Edits to a nanobody against a PaaI family thioesterase

The target is a PaaI family thioesterase from Pseudomonadota.

Target sequence: MTENVGQQLTQIGQGRLPGHMGIVFTDAGDGWIEAEMPVRPEIMTAHGYLHAASVIALADTACGFGCMRSLPEGAQSFTTIELKSNYLGTARDGVVQTRAELQHGGRMTQVWDAVVTHQETGKKMALFRCTQMILYPRG

Starting nanobody, numbered sequentially along its chain: QVQLQESGGGLVQAGGSLRLSCAASGNISIFLFMGWYRQAPGKEREFVAGIAGGYTIYADSVKGRFTISRDNAKNTVYLQMNSLKPEDTAVYYCAALDKRTFESYWGQGTQVTVSS

Co-folded model of the target and the binder:
Amino acid sequence: MTENVGQQLTQIGQGRLPGHMGIVFTDAGDGWIEAEMPVRPEIMTAHGYLHAASVIALADTACGFGCMRSLPEGAQSFTTIELKSNYLGTARDGVVQTRAELQHGGRMTQVWDAVVTHQETGKKMALFRCTQMILYPRG
Amino acid sequence: QVQLQESGGGLVQAGGSLRLSCAASGNISIFLFMGWYRQAPGKEREFVAGIAGGYTIYADSVKGRFTISRDNAKNTVYLQMNSLKPEDTAVYYCAALDKRTFESYWGQGTQVTVSS
């Protein structure tokens, strides 16, 4: 993925949740996509740690763009019907990053996994899975 | 391959208006993003305005003066530039991002020159 493509993907999120969270796309390929997000006070809990919902925002955003890139022929879009996260750690600073990977690329559904890690330490922050329903035009 | 063709550039006096067009050779519904960038002499290329799905995005320097729009039937994206300033002088490039491949497409650019 070139710098221009990463910038274009990041710009799509401006004025919306991904831009508000500071999510930046760094790489993508067949069945995978990578993104990162700086840890900032605005996306923390009152206790001063990265909010669990912020971790979901990063993982879900990456999986959604991955799903879009992996849409089957004739598909128009998708909608998320389920997500789950298991939290293994937290962060107070630095950058968190994720690699989203396609687990099932069906005609009607996709399933994506994402592992969120703290970039500087390499420690796992969360395991994430979501299921998207694929939407087709009616005519 | 889809090709992008800009038009509408030219010379205009400060305070004037221009409308740029970007015509695609194919169906623009394949794009997740279409937008305009510009590059002034000796400067890096910068984002101007974009359209993604049903919403528009503007650089702070052009908000309130420029309007991006799309005509899906004509496979064309427009940039209406009002209240032009000499600082808007640049080559303006149309760009698009394929939603399935994440391939980026670029036009050849059109010159906009705003005289004092």

All structures and effects on binding described here are computer predictions, not measurements.

(1) The first mutant carries F102->D in the nanobody's CDR3. F102 rests against target L9, F65 and R69 in helices and A28 and I33 in strands. The mutant scores far below the starting design. No reliable binding pose emerges, probably because a short, charged side chain cannot replace an aromatic ring on this largely nonpolar patch. The starting sequence remains the working design.

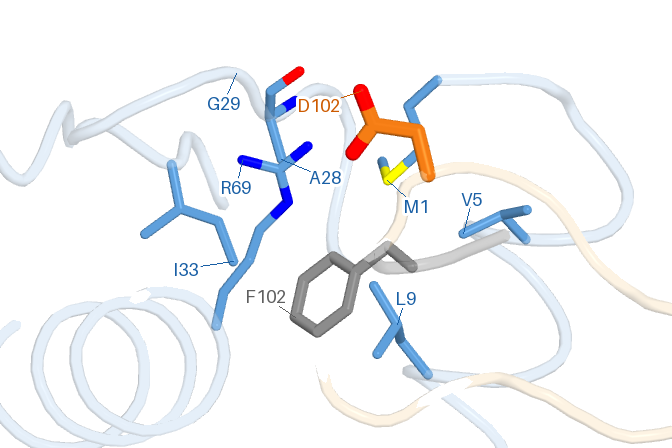
F102->D, laid onto the earlier pose near target L9, A28, I33 and R69, with the old side chain gray, the new one orange and target residues blue. Each close-up shows one of several predicted models, with close polar atoms joined by dashes; only those that persist from model to model count as bonds in the text.

(2) A52->S adds a hydroxyl to a CDR2 residue that touches target I12. The predicted effect is positive, and the mutant becomes the working design. S52 still lies against I12 and makes no new hydrogen bond to the target. Serine is evidently small enough to fit, but its contacts do not explain the gain.

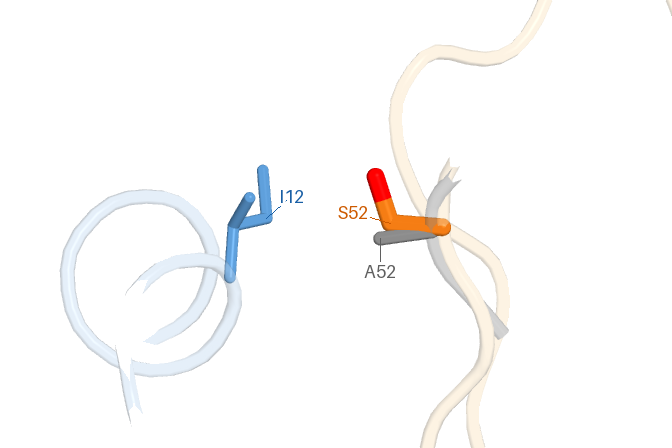
A52->S beside target I12.

(3) F102->Q replaces the CDR3 ring, which now contacts target L9, A28 and R69, with a neutral amide. By the score, this mutant is far inferior to the working design and is dropped. Its position on the target is uncertain. Since glutamine fares poorly without a charge, the loss of nonpolar bulk is the likely problem it shares with aspartate.

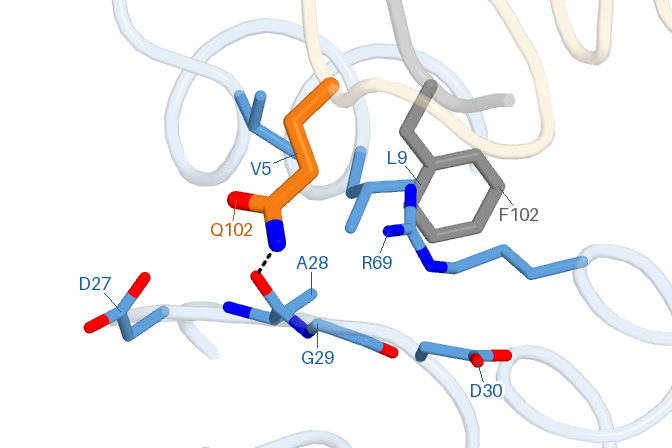
F102->Q near target V5, L9, A28 and R69.

(4) In CDR2, I57->F changes a side chain that sits against target I12, in a helix, and Q14, in the following loop. The predicted effect is strongly negative, so I57 stays. F57 keeps the I12 contact but trades Q14 for Q11. Both residues are hydrophobic, which suggests that the branched, smaller isoleucine has the better shape here.

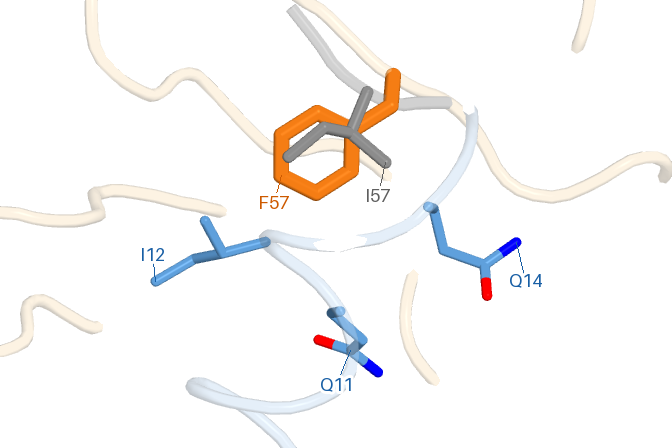
I57->F beside target Q11, I12 and Q14.

(5) S104->N alters the CDR3 serine that hydrogen-bonds to target Q8. The mutant scores far below the working design and is not kept. N104 preserves the bond, but other contacts move: nanobody Y55 gains backbone hydrogen bonds to target Q14 and G15, while framework Y37 loses its hold on target Q11. The larger side chain may shift the nanobody, although these exchanges do not clearly account for so large a drop.

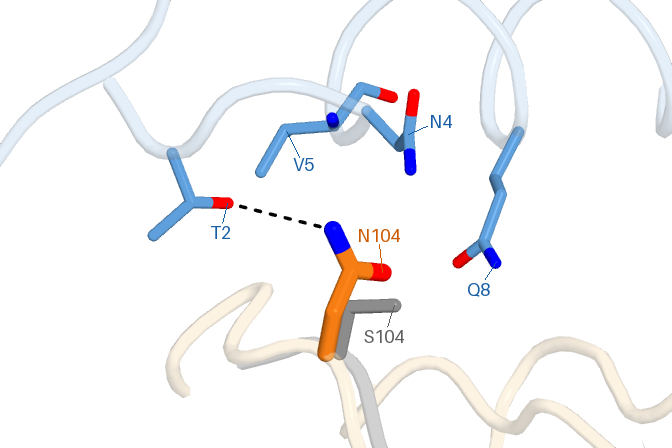
S104->N near target N4, V5 and Q8.

(6) S104->L puts a nonpolar residue in place of the same partner of target Q8. This mutant is much inferior by the score, and S104 is retained. The model cannot place the nanobody with confidence. Leucine's side chain cannot hydrogen-bond and, like asparagine, is larger than serine, so limited room beside the target helix is a plausible common cause.

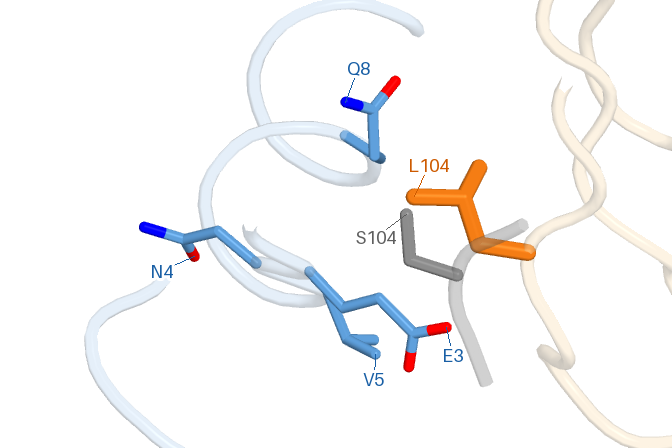
S104->L near target E3, N4, V5 and Q8.

(7) This mutant combines F33->L in CDR1, Y55->R in CDR2 and K99->Q in CDR3. Beforehand, F33 touches target Q8 and I12, Y55 lies against target R16, and K99 contacts target M68. The mutant scores above the working design and replaces it. L33 keeps both contacts. R55 hydrogen-bonds to the backbone of target I12 and Q14, despite lying against the like-charged R16, and Q99 bonds to the backbone of M68. Elsewhere, nanobody L32 loses target F65 and nanobody Y37 loses target Q11. The new backbone bonds may outweigh these losses, but no single edit can be credited.

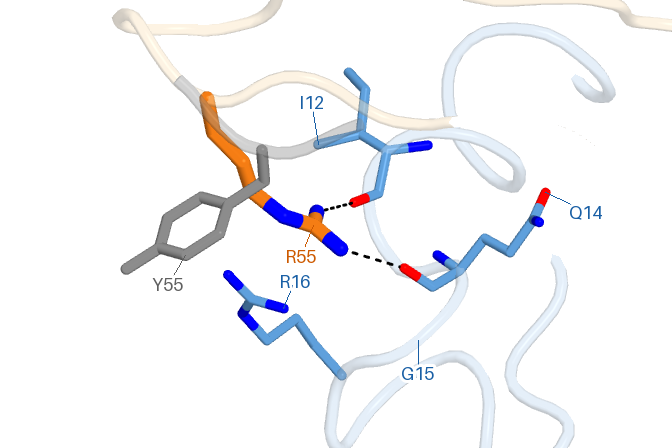
Y55->R beside target I12, Q14, G15 and R16.

(8) R55->D, Q99->W and F102->Y are made together. R55 and Q99 supply the backbone bonds just described, and F102 contacts target L9, A28, I33 and R69. The predicted effect is large and negative, and all three edits are discarded. No dependable pose is found. Aspartate complements the charge of target R16 but cannot donate arginine's hydrogen bonds, tryptophan adds bulk, and tyrosine brings a hydroxyl to a nonpolar patch. Any of these could be responsible.

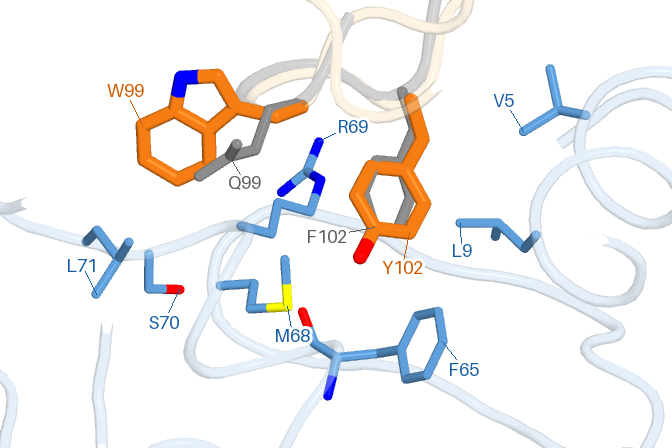
F102->Y and Q99->W, laid onto the earlier pose near target L9, F65, M68 and R69.

(9) F102->R places a long, positive side chain where the ring meets target L9, A28, I33 and R69. The mutant falls far below the working design in score and is set aside. Again the binding pose is unresolved. The nonpolar patch probably suits arginine no better than the other polar replacements, and repulsion from target R69 may add to the cost.

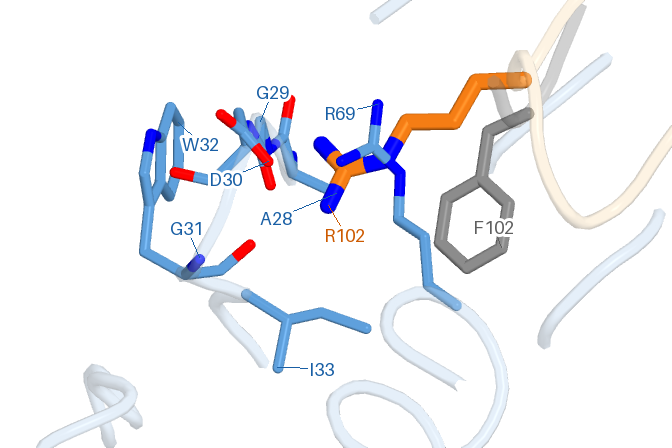
F102->R, laid onto the earlier pose near target A28, D30, I33 and R69.

(10) T101->Y changes a CDR3 residue whose backbone hydrogen-bonds to target R69. The mutant scores about level with the working design, which keeps T101. Y101 makes the same bond, while neighboring R100 loses its bond to the backbone of target P72. A contact made through the main chain likely leaves some freedom in the choice of side chain.

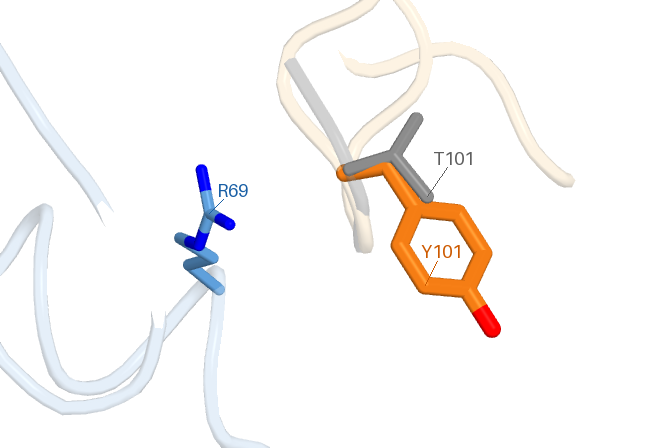
T101->Y beside target R69.

(11) The next mutant carries L33->H, R100->E and T101->W. L33 contacts target Q8 and I12, R100 hydrogen-bonds to the loop backbone at target L71 and P72, and T101 bonds to target R69. The combination is far inferior by the score and is not adopted. It yields no trustworthy pose. Histidine makes the contact with I12 more polar, and glutamate could be repelled by backbone carbonyls or target E73, but the edits' effects cannot be separated.

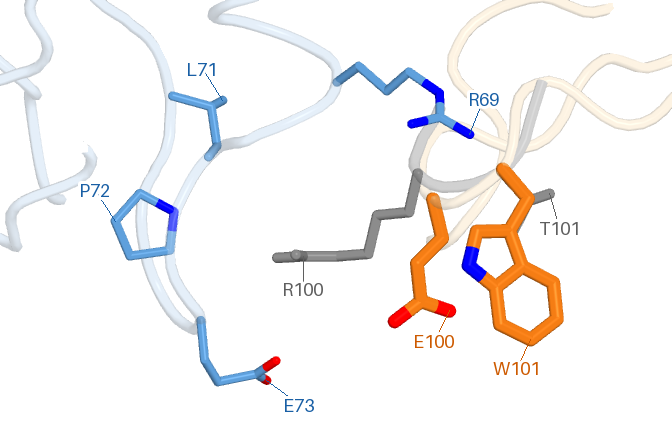
R100->E and T101->W, laid onto the earlier pose near target R69, L71, P72 and E73.

(12) S104->N is tested on the current working design, where serine still bonds to target Q8. The predicted effect is again strongly negative, and the serine stays. N104 bonds to Q8 and to the backbone of target E3. Framework R45 exchanges its bond to target N4 for a salt bridge with E3, and framework W106 also touches E3. Meanwhile, nanobody S52 loses target I12 and nanobody Q99 loses its bond to target M68. A larger residue at 104 seems to displace the interface, at a cost the new contacts do not repay.

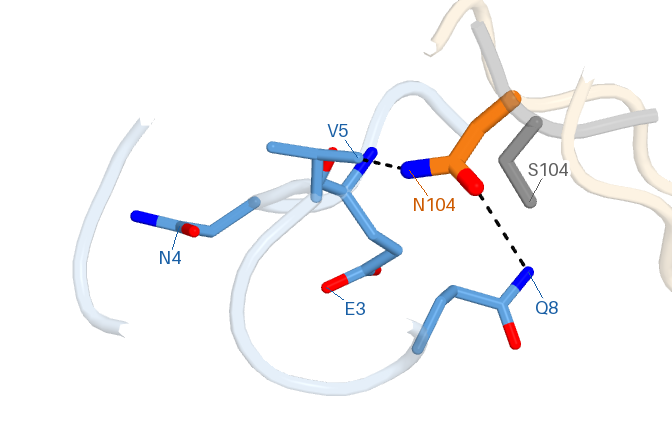
S104->N near target E3, N4, V5 and Q8.

(13) R100->Q replaces the CDR3 arginine that bonds to the backbone of target L71 and P72. The predicted effect is essentially neutral, and the working design is unchanged. Q100 only grazes target M68, R69 and L71. The arginine's bonds therefore appear to contribute little overall, perhaps because water competes well for this loop.

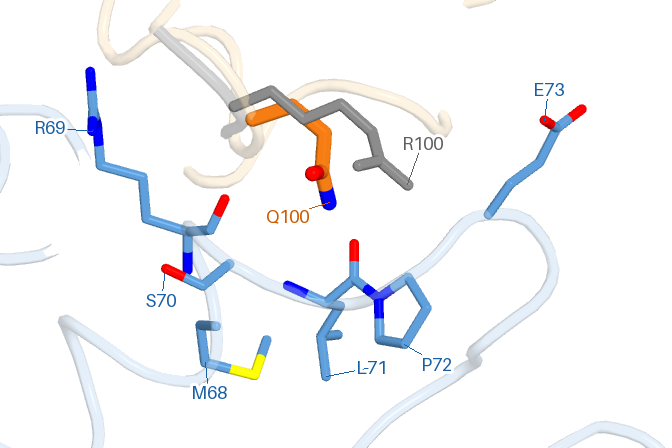
R100->Q near target M68, R69, L71 and P72.

(14) F102->M substitutes a flexible, nonpolar chain for the ring contacting target L9, A28, I33 and R69. The mutant scores far below the working design, so F102 is kept. M102 lies against target M68 and R69 and makes a backbone bond to R69, but leaves L9, A28 and I33. Nanobody S52 and L97 lose contact with target I12 and V5, respectively, and nanobody Q99 loses its bond to target M68. Hydrophobicity alone appears insufficient: the ring's size and shape probably help hold the whole interface in place.

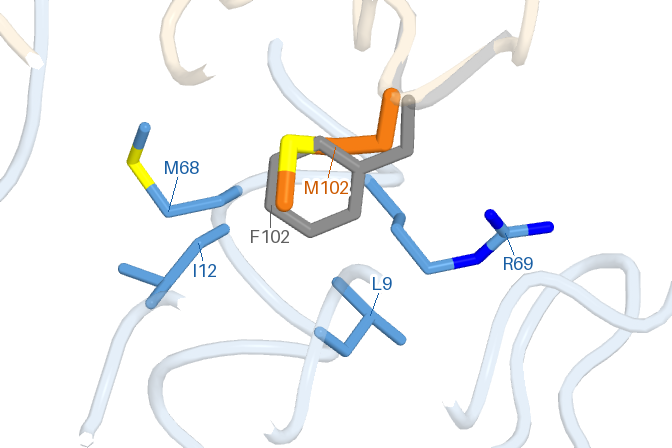
F102->M near target L9, I12, M68 and R69, with the old binder laid onto the new pose.

(15) T56->E introduces a negative charge at a CDR2 position with no persistent target contact. The mutant is superior by the score and becomes the working design. E56 makes no lasting contact either, so direct interactions do not explain the gain. It might offset the positive charges of nanobody R55 and target R16, but this is conjecture.

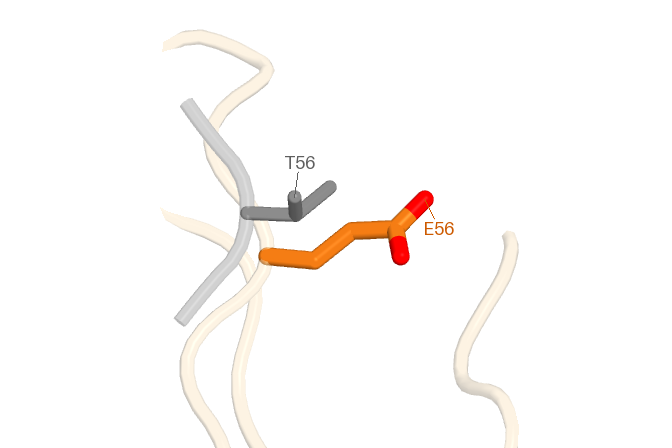
T56->E, with no target residue close enough to be drawn.

(16) L33->K is combined with S52->A and R55->Y, which restore two starting residues. L33 touches target Q8 and I12, S52 touches I12, and R55 rests on target R16 while bonding to the backbone of I12 and Q14. The predicted effect is strongly negative, and the mutant is rejected. No pose is predicted with confidence. A lysine charge against I12 is a plausible cause, since the starting design accommodates both restored residues, but the reversions may also contribute.

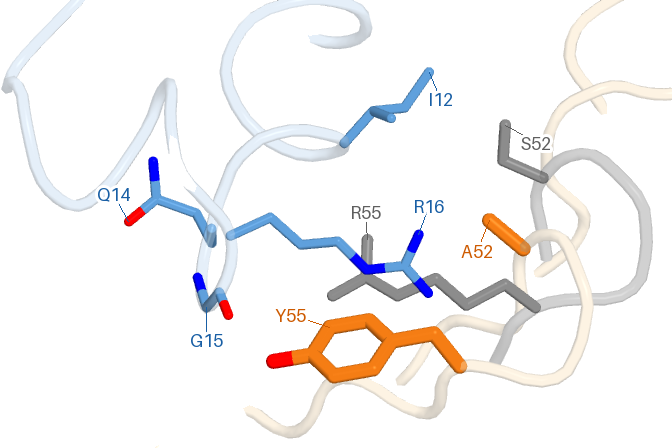
R55->Y and S52->A near target I12, Q14, G15 and R16.

The best design overall is mutant 15, which carries F33->L, A52->S, Y55->R, T56->E and K99->Q. It scores far above the starting design, and its interface is predicted with confidence.

Final sequence: QVQLQESGGGLVQAGGSLRLSCAASGNISIFLLMGWYRQAPGKEREFVAGISGGREIYADSVKGRFTISRDNAKNTVYLQMNSLKPEDTAVYYCAALDQRTFESYWGQGTQVTVSS

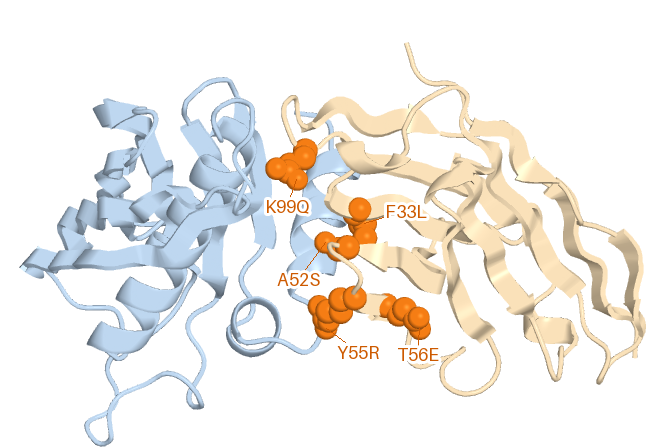
The whole final complex, with the target pale blue, the nanobody pale orange and the side chains that differ from the start shown as orange spheres.

The predictions favor a binder that covers the target helix running from N4 to I12 and the nonpolar patch around target L9 and A28. On the nanobody, that patch calls for phenylalanine at 102, where aspartate, glutamine, arginine and methionine all score far lower. Nanobody L97 lies along target V5, Q8 and L9, while L32, L33, S52 and I57 gather around target I12. The favored residues are serine over alanine at 52, isoleucine over phenylalanine at 57, and serine over the larger asparagine or leucine at 104, facing target Q8. Position 33 is probably best kept nonpolar, although it is never changed alone.

At the margins, the favored design uses hydrogen-bond donors, R55 and Q99, to reach the target backbone at I12, Q14 and M68, though their benefit is seen only together with L33. Glutamate at 56 is favored without direct contact, and glutamine at 100 or tyrosine at 101 is tolerated. The predictions argue mainly against replacing the ring at 102, adding bulk at 57 or 104, and pursuing extra polar contacts at the expense of the existing fit.